Mutating an antibody Fv against a bAvd family protein

Target, a diversity-generating retroelement protein of the bAvd family from Bacteroidota: MRNFRAWDIYTDGMEFVKDIYLLTKELPKEEIYGLSSQIRRAVISIVNNMAEGAAKSSSKDFNRFLEMSLGSAFEVETLLKIIQDLDYGDTETIRQLIEKVKSLERRINAFIQKIKKEDINV

Starting Fv, numbered sequentially along each chain: VH: QVQLVQSGAEVKKPGASVKVSCKAFGYTFTSYYIHWVRQAPGQGLEWVGWIFPGSGSTRYAQKFQGRVTMTRDTSISTAYMELSRLRSDDTAVYYCARGPFDPIHGPDSWGQGTMVTVSS VL: DIQMTQSPSSVSASVGDRVTIACQASQYVEAFLNWYQQRPGKAPQLLIYAADDLESGVPSRFSGSGSGTDFTLTINSLQPEDFATYYCQQGIQAPHTFGGGTKLEIK

This is the structural model for those sequences.
Amino acid sequence: MRNFRAWDIYTDGMEFVKDIYLLTKELPKEEIYGLSSQIRRAVISIVNNMAEGAAKSSSKDFNRFLEMSLGSAFEVETLLKIIQDLDYGDTETIRQLIEKVKSLERRINAFIQKIKKEDINV
Amino acid sequence: QVQLVQSGAEVKKPGASVKVSCKAFGYTFTSYYIHWVRQAPGQGLEWVGWIFPGSGSTRYAQKFQGRVTMTRDTSISTAYMELSRLRSDDTAVYYCARGPFDPIHGPDSWGQGTMVTVSS
Amino acid sequence: DIQMTQSPSSVSASVGDRVTIACQASQYVEAFLNWYQQRPGKAPQLLIYAADDLESGVPSRFSGSGSGTDFTLTINSLQPEDFATYYCQQGIQAPHTFGGGTKLEIK
């Protein structure tokens, strides 16, 4: 059984959800149903897909959900870059969040690649 | 060539604090984790925590939570570990190590170690 | 915390022997298991990452196997320079705990 709850990718992801929620509270009110809503949904999907994938019996299905998690992380990165280009929020905070999501993307991708390698070898 | 150079040995009294530095060379400092691992004389390796210099994010082993602070100065590619309220059982060699961005690799480049001696 | 249990704690062997060191995790760590060699007075050096992948520059007489909770480091045709202490480490979750070590003594 996969014990996903304390995995670095999951716990860092959960912390990142909190970081994004704090950021969105600083965005203009007109973005409540725009950028704020979009980025909140995307960041939650990062961790939700990890959790759902962990429950799958096959490695192939697990990887499919990890790929969806990675896609959601790319979406968050893109939305952060849009927020940055619009000069919303604190410049240094946005820069650090972009680095943080890139770190998470590489960790998720490495997980995906290792599982693919193990699946082929079995 | 990747290299991590640590500050020199320290002798401290119980209750004091120590701050160990780790200067990185030969790679993009903000793109890799820095792990801190200690080893008491004649004992095994113990993970203390990590910092991600790109964001300043940290994670500490529960045992050290509240006593350890990891920081970095990206302008000089240097990471720091400060351990407070020192006890004699904190006597150890403290290593910094570069953790690859890829989680399937362990820390692949280690500093030379910093001996911290805590004695009455 | 994931507890890492190594066995044996020490082993004596002759040059040319095959030595096997075991590492058991208290929880499933997938394949995120590293092996380190530490020579006396030196920092640890990465030998094996991801359970079975050899780090660059490490002699082919070293190999790793296992997944999940049970892992093995094997040294084929033991050499005098292999006198050291060996540690496993899980990398899936913090704290990234190490095994207690296995001291390899060459007869």

All structures and effects on binding described here were computed by a model, not measured.

1. The first variant combined VH P103S, VH I104F and VL D53S, and came out level with the starting Fv in the prediction. In CDR-H3, P103 had packed against target R107 and A110, whereas serine only grazed A110. F104 kept the isoleucine's contact with target A110 but not K114. In CDR-L2, serine gave up the salt bridges to target K114 and K117. These contacts may have been dispensable, or the mutations may have offset one another. The starting Fv remained the parent.

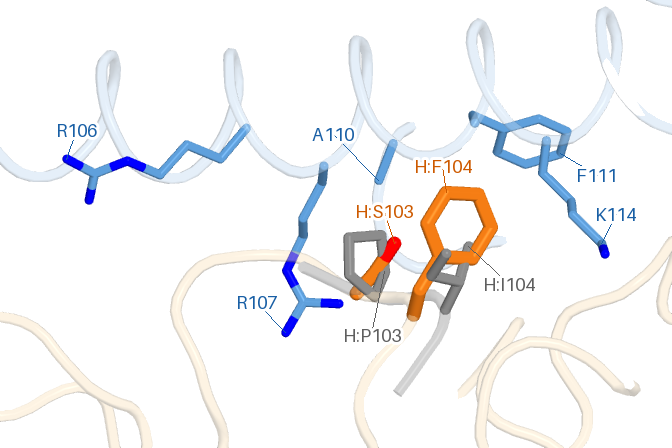
VH I104F and P103S near target R107, A110 and K114, with old side chains in gray, new ones in orange and target residues in blue. In every panel, a dashed line is a polar contact in that particular model; only those that persist from model to model count as bonds in the text.

2. VL Q93E, tested alone, underperformed in silico and was dropped. This CDR-L3 glutamine had rested against target A6 and W7, while glutamate retained only A6. A new salt bridge between VL E30 and target R2 apparently did not compensate for the lost tryptophan contact or the added charge.

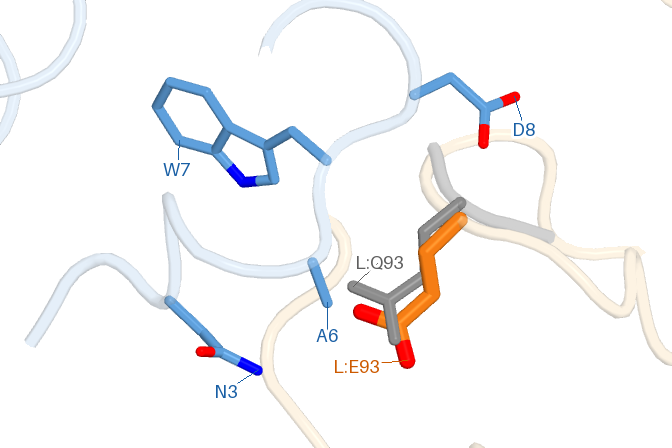
VL Q93E beside target N3, A6, W7 and D8.

3. VH S55A with VH F101Y was expected to enhance affinity, and this variant became the parent. In CDR-H2, serine had only skimmed target Q96 and K100, but alanine packed against both, plausibly because a methyl group suits the aliphatic stems of those side chains. In CDR-H3, tyrosine lay against target R106 as phenylalanine had. Neither mutation was tested alone, so the gain belonged to the pair.

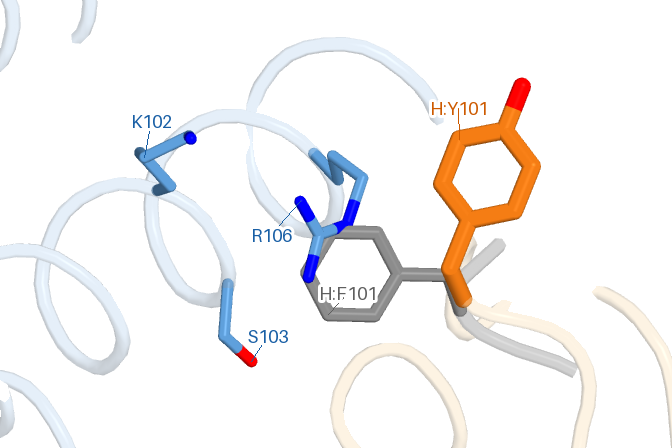
VH F101Y beside target K102, S103 and R106.

4. The reversion VH Y101F, together with VH H105F and VL H96Y, fell far behind in the prediction and was discarded. The variant could not be placed reliably on the target. In the parent, VH Y101 packed against target R106, VH H105 in CDR-H3 had no stable contact, and VL H96 in CDR-L3 hydrogen-bonded to target D8. A larger tyrosine may have disrupted that polar site, although the cause was not isolated.

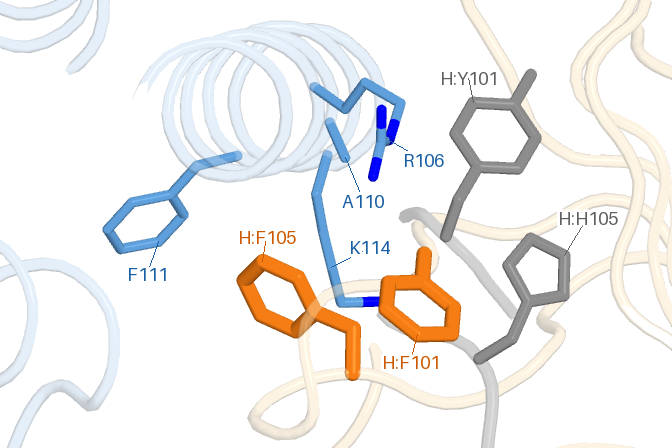
VH Y101F and H105F with target R106, A110, F111 and K114.

5. VL A31L and VL I92T left predicted affinity essentially unchanged, so the parent stayed. The longer leucine in CDR-L1 reached target E118 as well as K114. In CDR-L3, threonine traded target F111 for A6 while keeping the W7 contact and the backbone hydrogen bond to D8. Polar contacts appeared elsewhere, but VL F32 lost its packing with target K114, and VL Q93 with target W7. Gains and losses seemed to cancel.

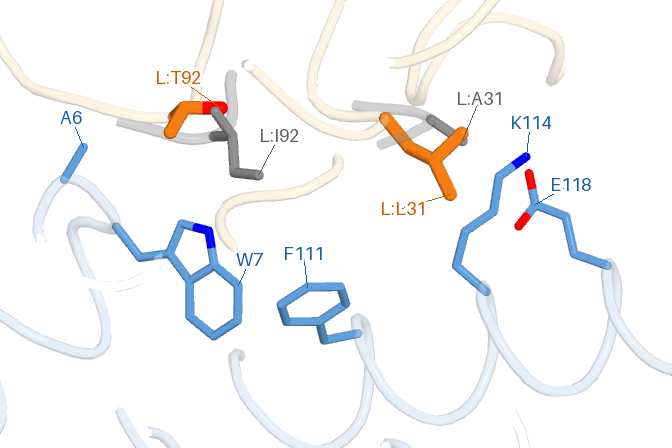
VL I92T and A31L with target A6, W7, F111, K114 and E118.

6. A variant carrying VH Y33F, VL Q93E and VL A94S outperformed the parent in silico and replaced it. Removing the hydroxyl in CDR-H1 cost hydrogen bonds to target S103 and R107, but the ring still lay against R107. In CDR-L3, S94 added a side-chain hydrogen bond to target D8 alongside the existing backbone one, and VH W50 also gained a bond to D8. VL E93 again lacked the target W7 contact, and VL F32 lost its packing with target K114. Because Q93E alone had been unfavorable, its companions probably supplied the benefit, perhaps by better satisfying the D8 carboxylate.

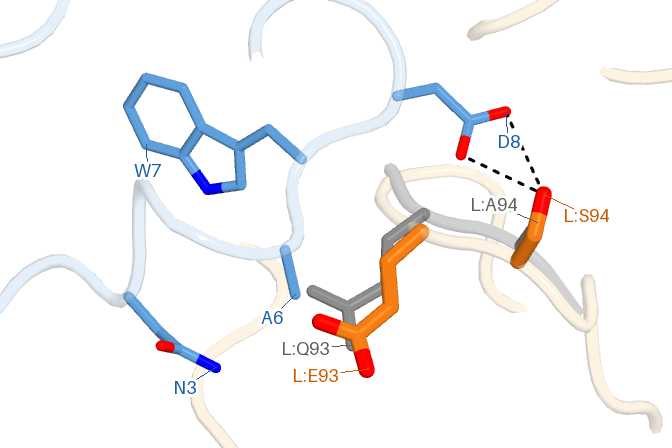
VL Q93E and A94S beside target N3, A6, W7 and D8.

7. VH F33Y, VL E30D and VL D53N were together expected to reduce affinity sharply, and were not kept. No dependable binding mode emerged. In the parent, E30 of CDR-L1 lay against target R2, W7 and F111, which a shorter aspartate might not reach. Asparagine removed the charge that paired with target K114 and K117. Since earlier parents had carried VH Y33, and variant 1 had tolerated a neutral residue at VL 53, suspicion fell on E30D or on the combination.

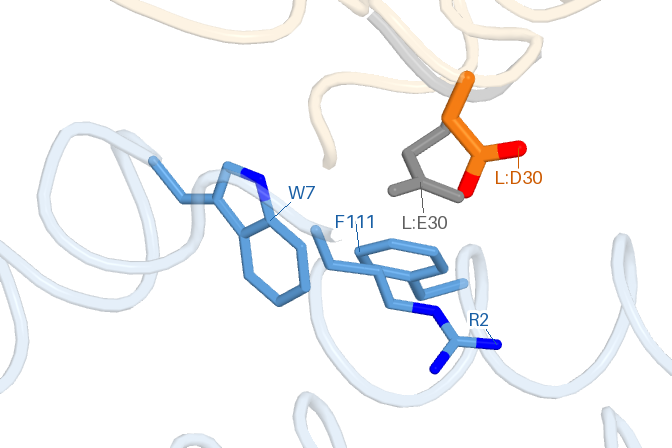
VL E30D, overlaid on the parent's pose, with target R2, W7 and F111.

8. On its own, VH F33L came out far behind in the prediction, and phenylalanine was retained. The ring had packed against target R107, whereas leucine made no lasting contact. VH W50 also lost target D8 and D12, and VL I92 lost target F111. New contacts from VH Y101 did not rescue the variant. Both tyrosine and phenylalanine had served here, suggesting that the arginine called for a flat aromatic face, and that hydrophobicity alone was insufficient.

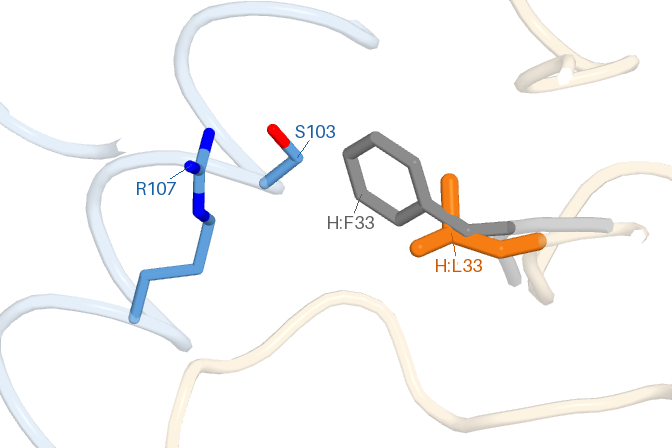
VH F33L beside target S103 and R107.

9. Two glutamate mutations, VH S31E and VH R59E, underperformed in silico and were set aside. Position 31 in CDR-H1 kept its hydrogen bond to target R106, which came from the backbone. In CDR-H2, R59 had hydrogen-bonded to target T11 and formed a salt bridge with D12, and glutamate did neither. VH W50 also lost its bond to target D8 and its packing with D12. Reversing the charge beside this acidic patch was the likelier cause.

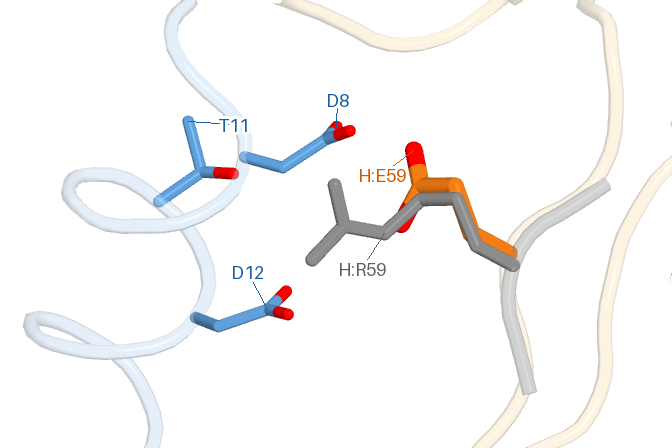
VH R59E beside target D8, T11 and D12.

10. With VH T30H, G54E and P103Q, predicted affinity dropped steeply, and the parent was kept. H30 in CDR-H1 lost a marginal contact with target E99. E54 in CDR-H2 gained a salt bridge to target R95 and packing with E99, while Q103 in CDR-H3 added a hydrogen bond to target R107. However, VH F33 came away from R107, VH W50 lost its bond to target D8, and VL I92 left target F111. The new polar contacts may have come at the expense of more valuable ones.

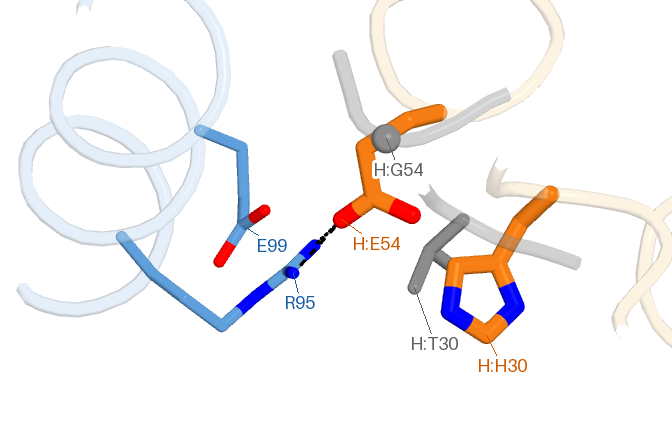
VH G54E and T30H near target R95 and E99.

11. VH F52M, Y101P and H105R underperformed by a wide margin in silico and were rejected. In CDR-H2, F52 had covered target E99 and S103, but methionine held only S103. In CDR-H3, proline packed against target R106, and position 105 still made no stable contact. VL I92 lost target F111. These modest shifts did not explain so large a decline, though proline might have strained the loop.

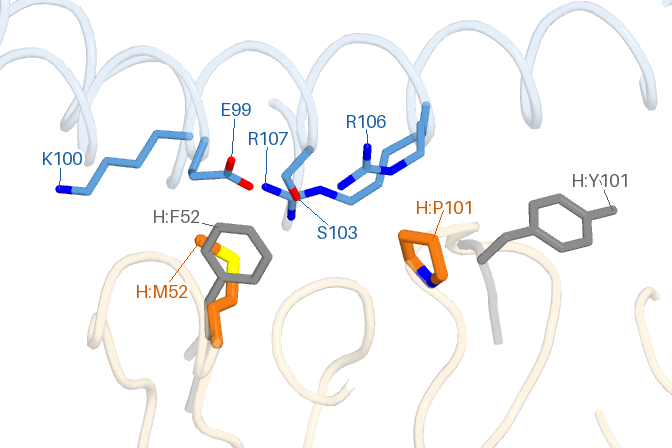
VH F52M and Y101P with target E99, S103, R106 and R107.

12. The prediction put VL D52F, D53E and I92Y far behind the parent, which was retained. The complex could not be modelled with confidence, leaving only the old contacts as a guide. Phenylalanine removed a CDR-L2 charge paired with target K114, and glutamate lengthened the neighboring acid. Tyrosine may have been too bulky where VL I92 had fitted against target W7 and F111. Any of these changes could have contributed.

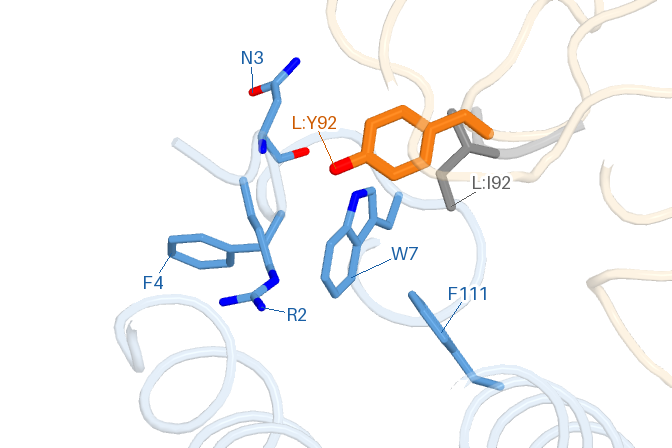
VL I92Y, overlaid on the parent's pose, with target R2, N3, F4, W7 and F111.

13. The single mutation VH P103N came out ahead in the prediction and was carried forward. Proline had packed against target R107, which asparagine only brushed, while VL F32 regained its packing with target K114. The local contacts did not explain the gain. Replacing the rigid proline may have let CDR-H3 settle differently. Serine and glutamine had brought no gain here, but both had been tested alongside other mutations.

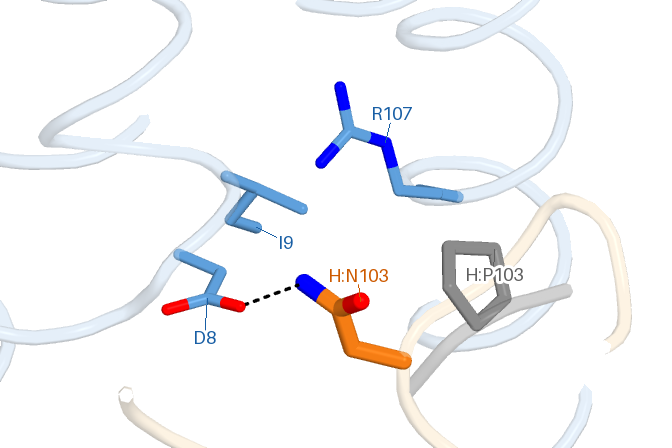
VH P103N with target D8, I9 and R107.

14. VH Y101F paired with VL D53R was expected to reduce affinity, and neither was adopted. Phenylalanine kept the packing against target R106 and added a backbone hydrogen bond to it. Arginine in CDR-L2 abolished the salt bridges to target K114 and K117 and placed a positive charge near K117. Given that serine had been tolerated there in variant 1, repulsion seemed a better explanation than the missing bridges alone.

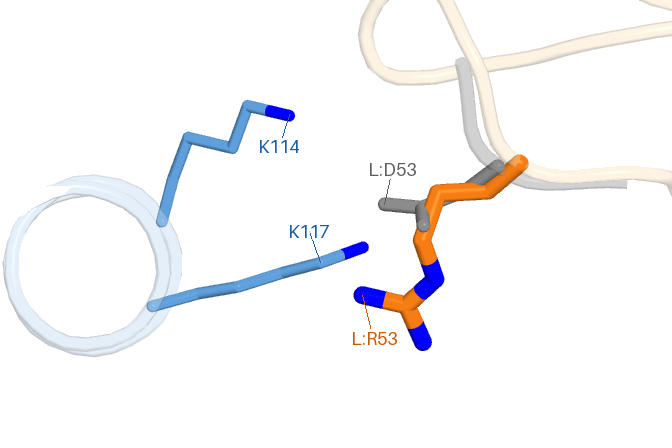
VL D53R beside target K114 and K117.

Variant 13 was the best design overall, far ahead of the starting Fv in the prediction. It carried VH Y33F, S55A, F101Y and P103N, with VL Q93E and A94S.

Final Fv: VH: QVQLVQSGAEVKKPGASVKVSCKAFGYTFTSYFIHWVRQAPGQGLEWVGWIFPGAGSTRYAQKFQGRVTMTRDTSISTAYMELSRLRSDDTAVYYCARGPYDNIHGPDSWGQGTMVTVSS VL: DIQMTQSPSSVSASVGDRVTIACQASQYVEAFLNWYQQRPGKAPQLLIYAADDLESGVPSRFSGSGSGTDFTLTINSLQPEDFATYYCQQGIESPHTFGGGTKLEIK

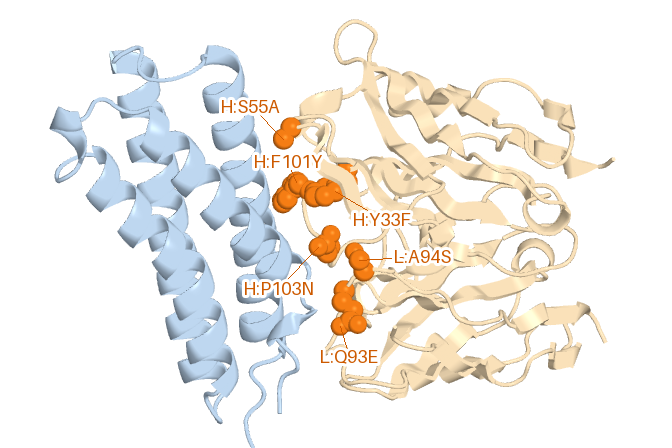
The final complex, with the target in pale blue, the Fv in pale orange and side chains that differ from the start as orange spheres.

Against this target, the predictions favored hydrogen-bond donors around target D8, supplied by VH W50, VL S94 and VL H96, and a positive VH R59 facing target D12 and E15. They favored aromatic rings at VH 33, 52 and 101 along the target helix from E99 to R107, with the clearest evidence at VH 33. Asparagine was preferred to proline at VH 103, and a small alanine at VH 55 was part of an improved pair. VL I92 and F32 covered target W7 and F111, while acidic VL D52 and D53 met the target's K114 and K117 patch.

The predictions disfavored leucine at VH 33. Less certainly, because the mutations came in groups, they also disfavored charge reversal at VH 59 or VL 53, tyrosine at VL 92 or 96, and proline at VH 101. Extra contacts offered little predicted benefit when they displaced those around target D8 and R107.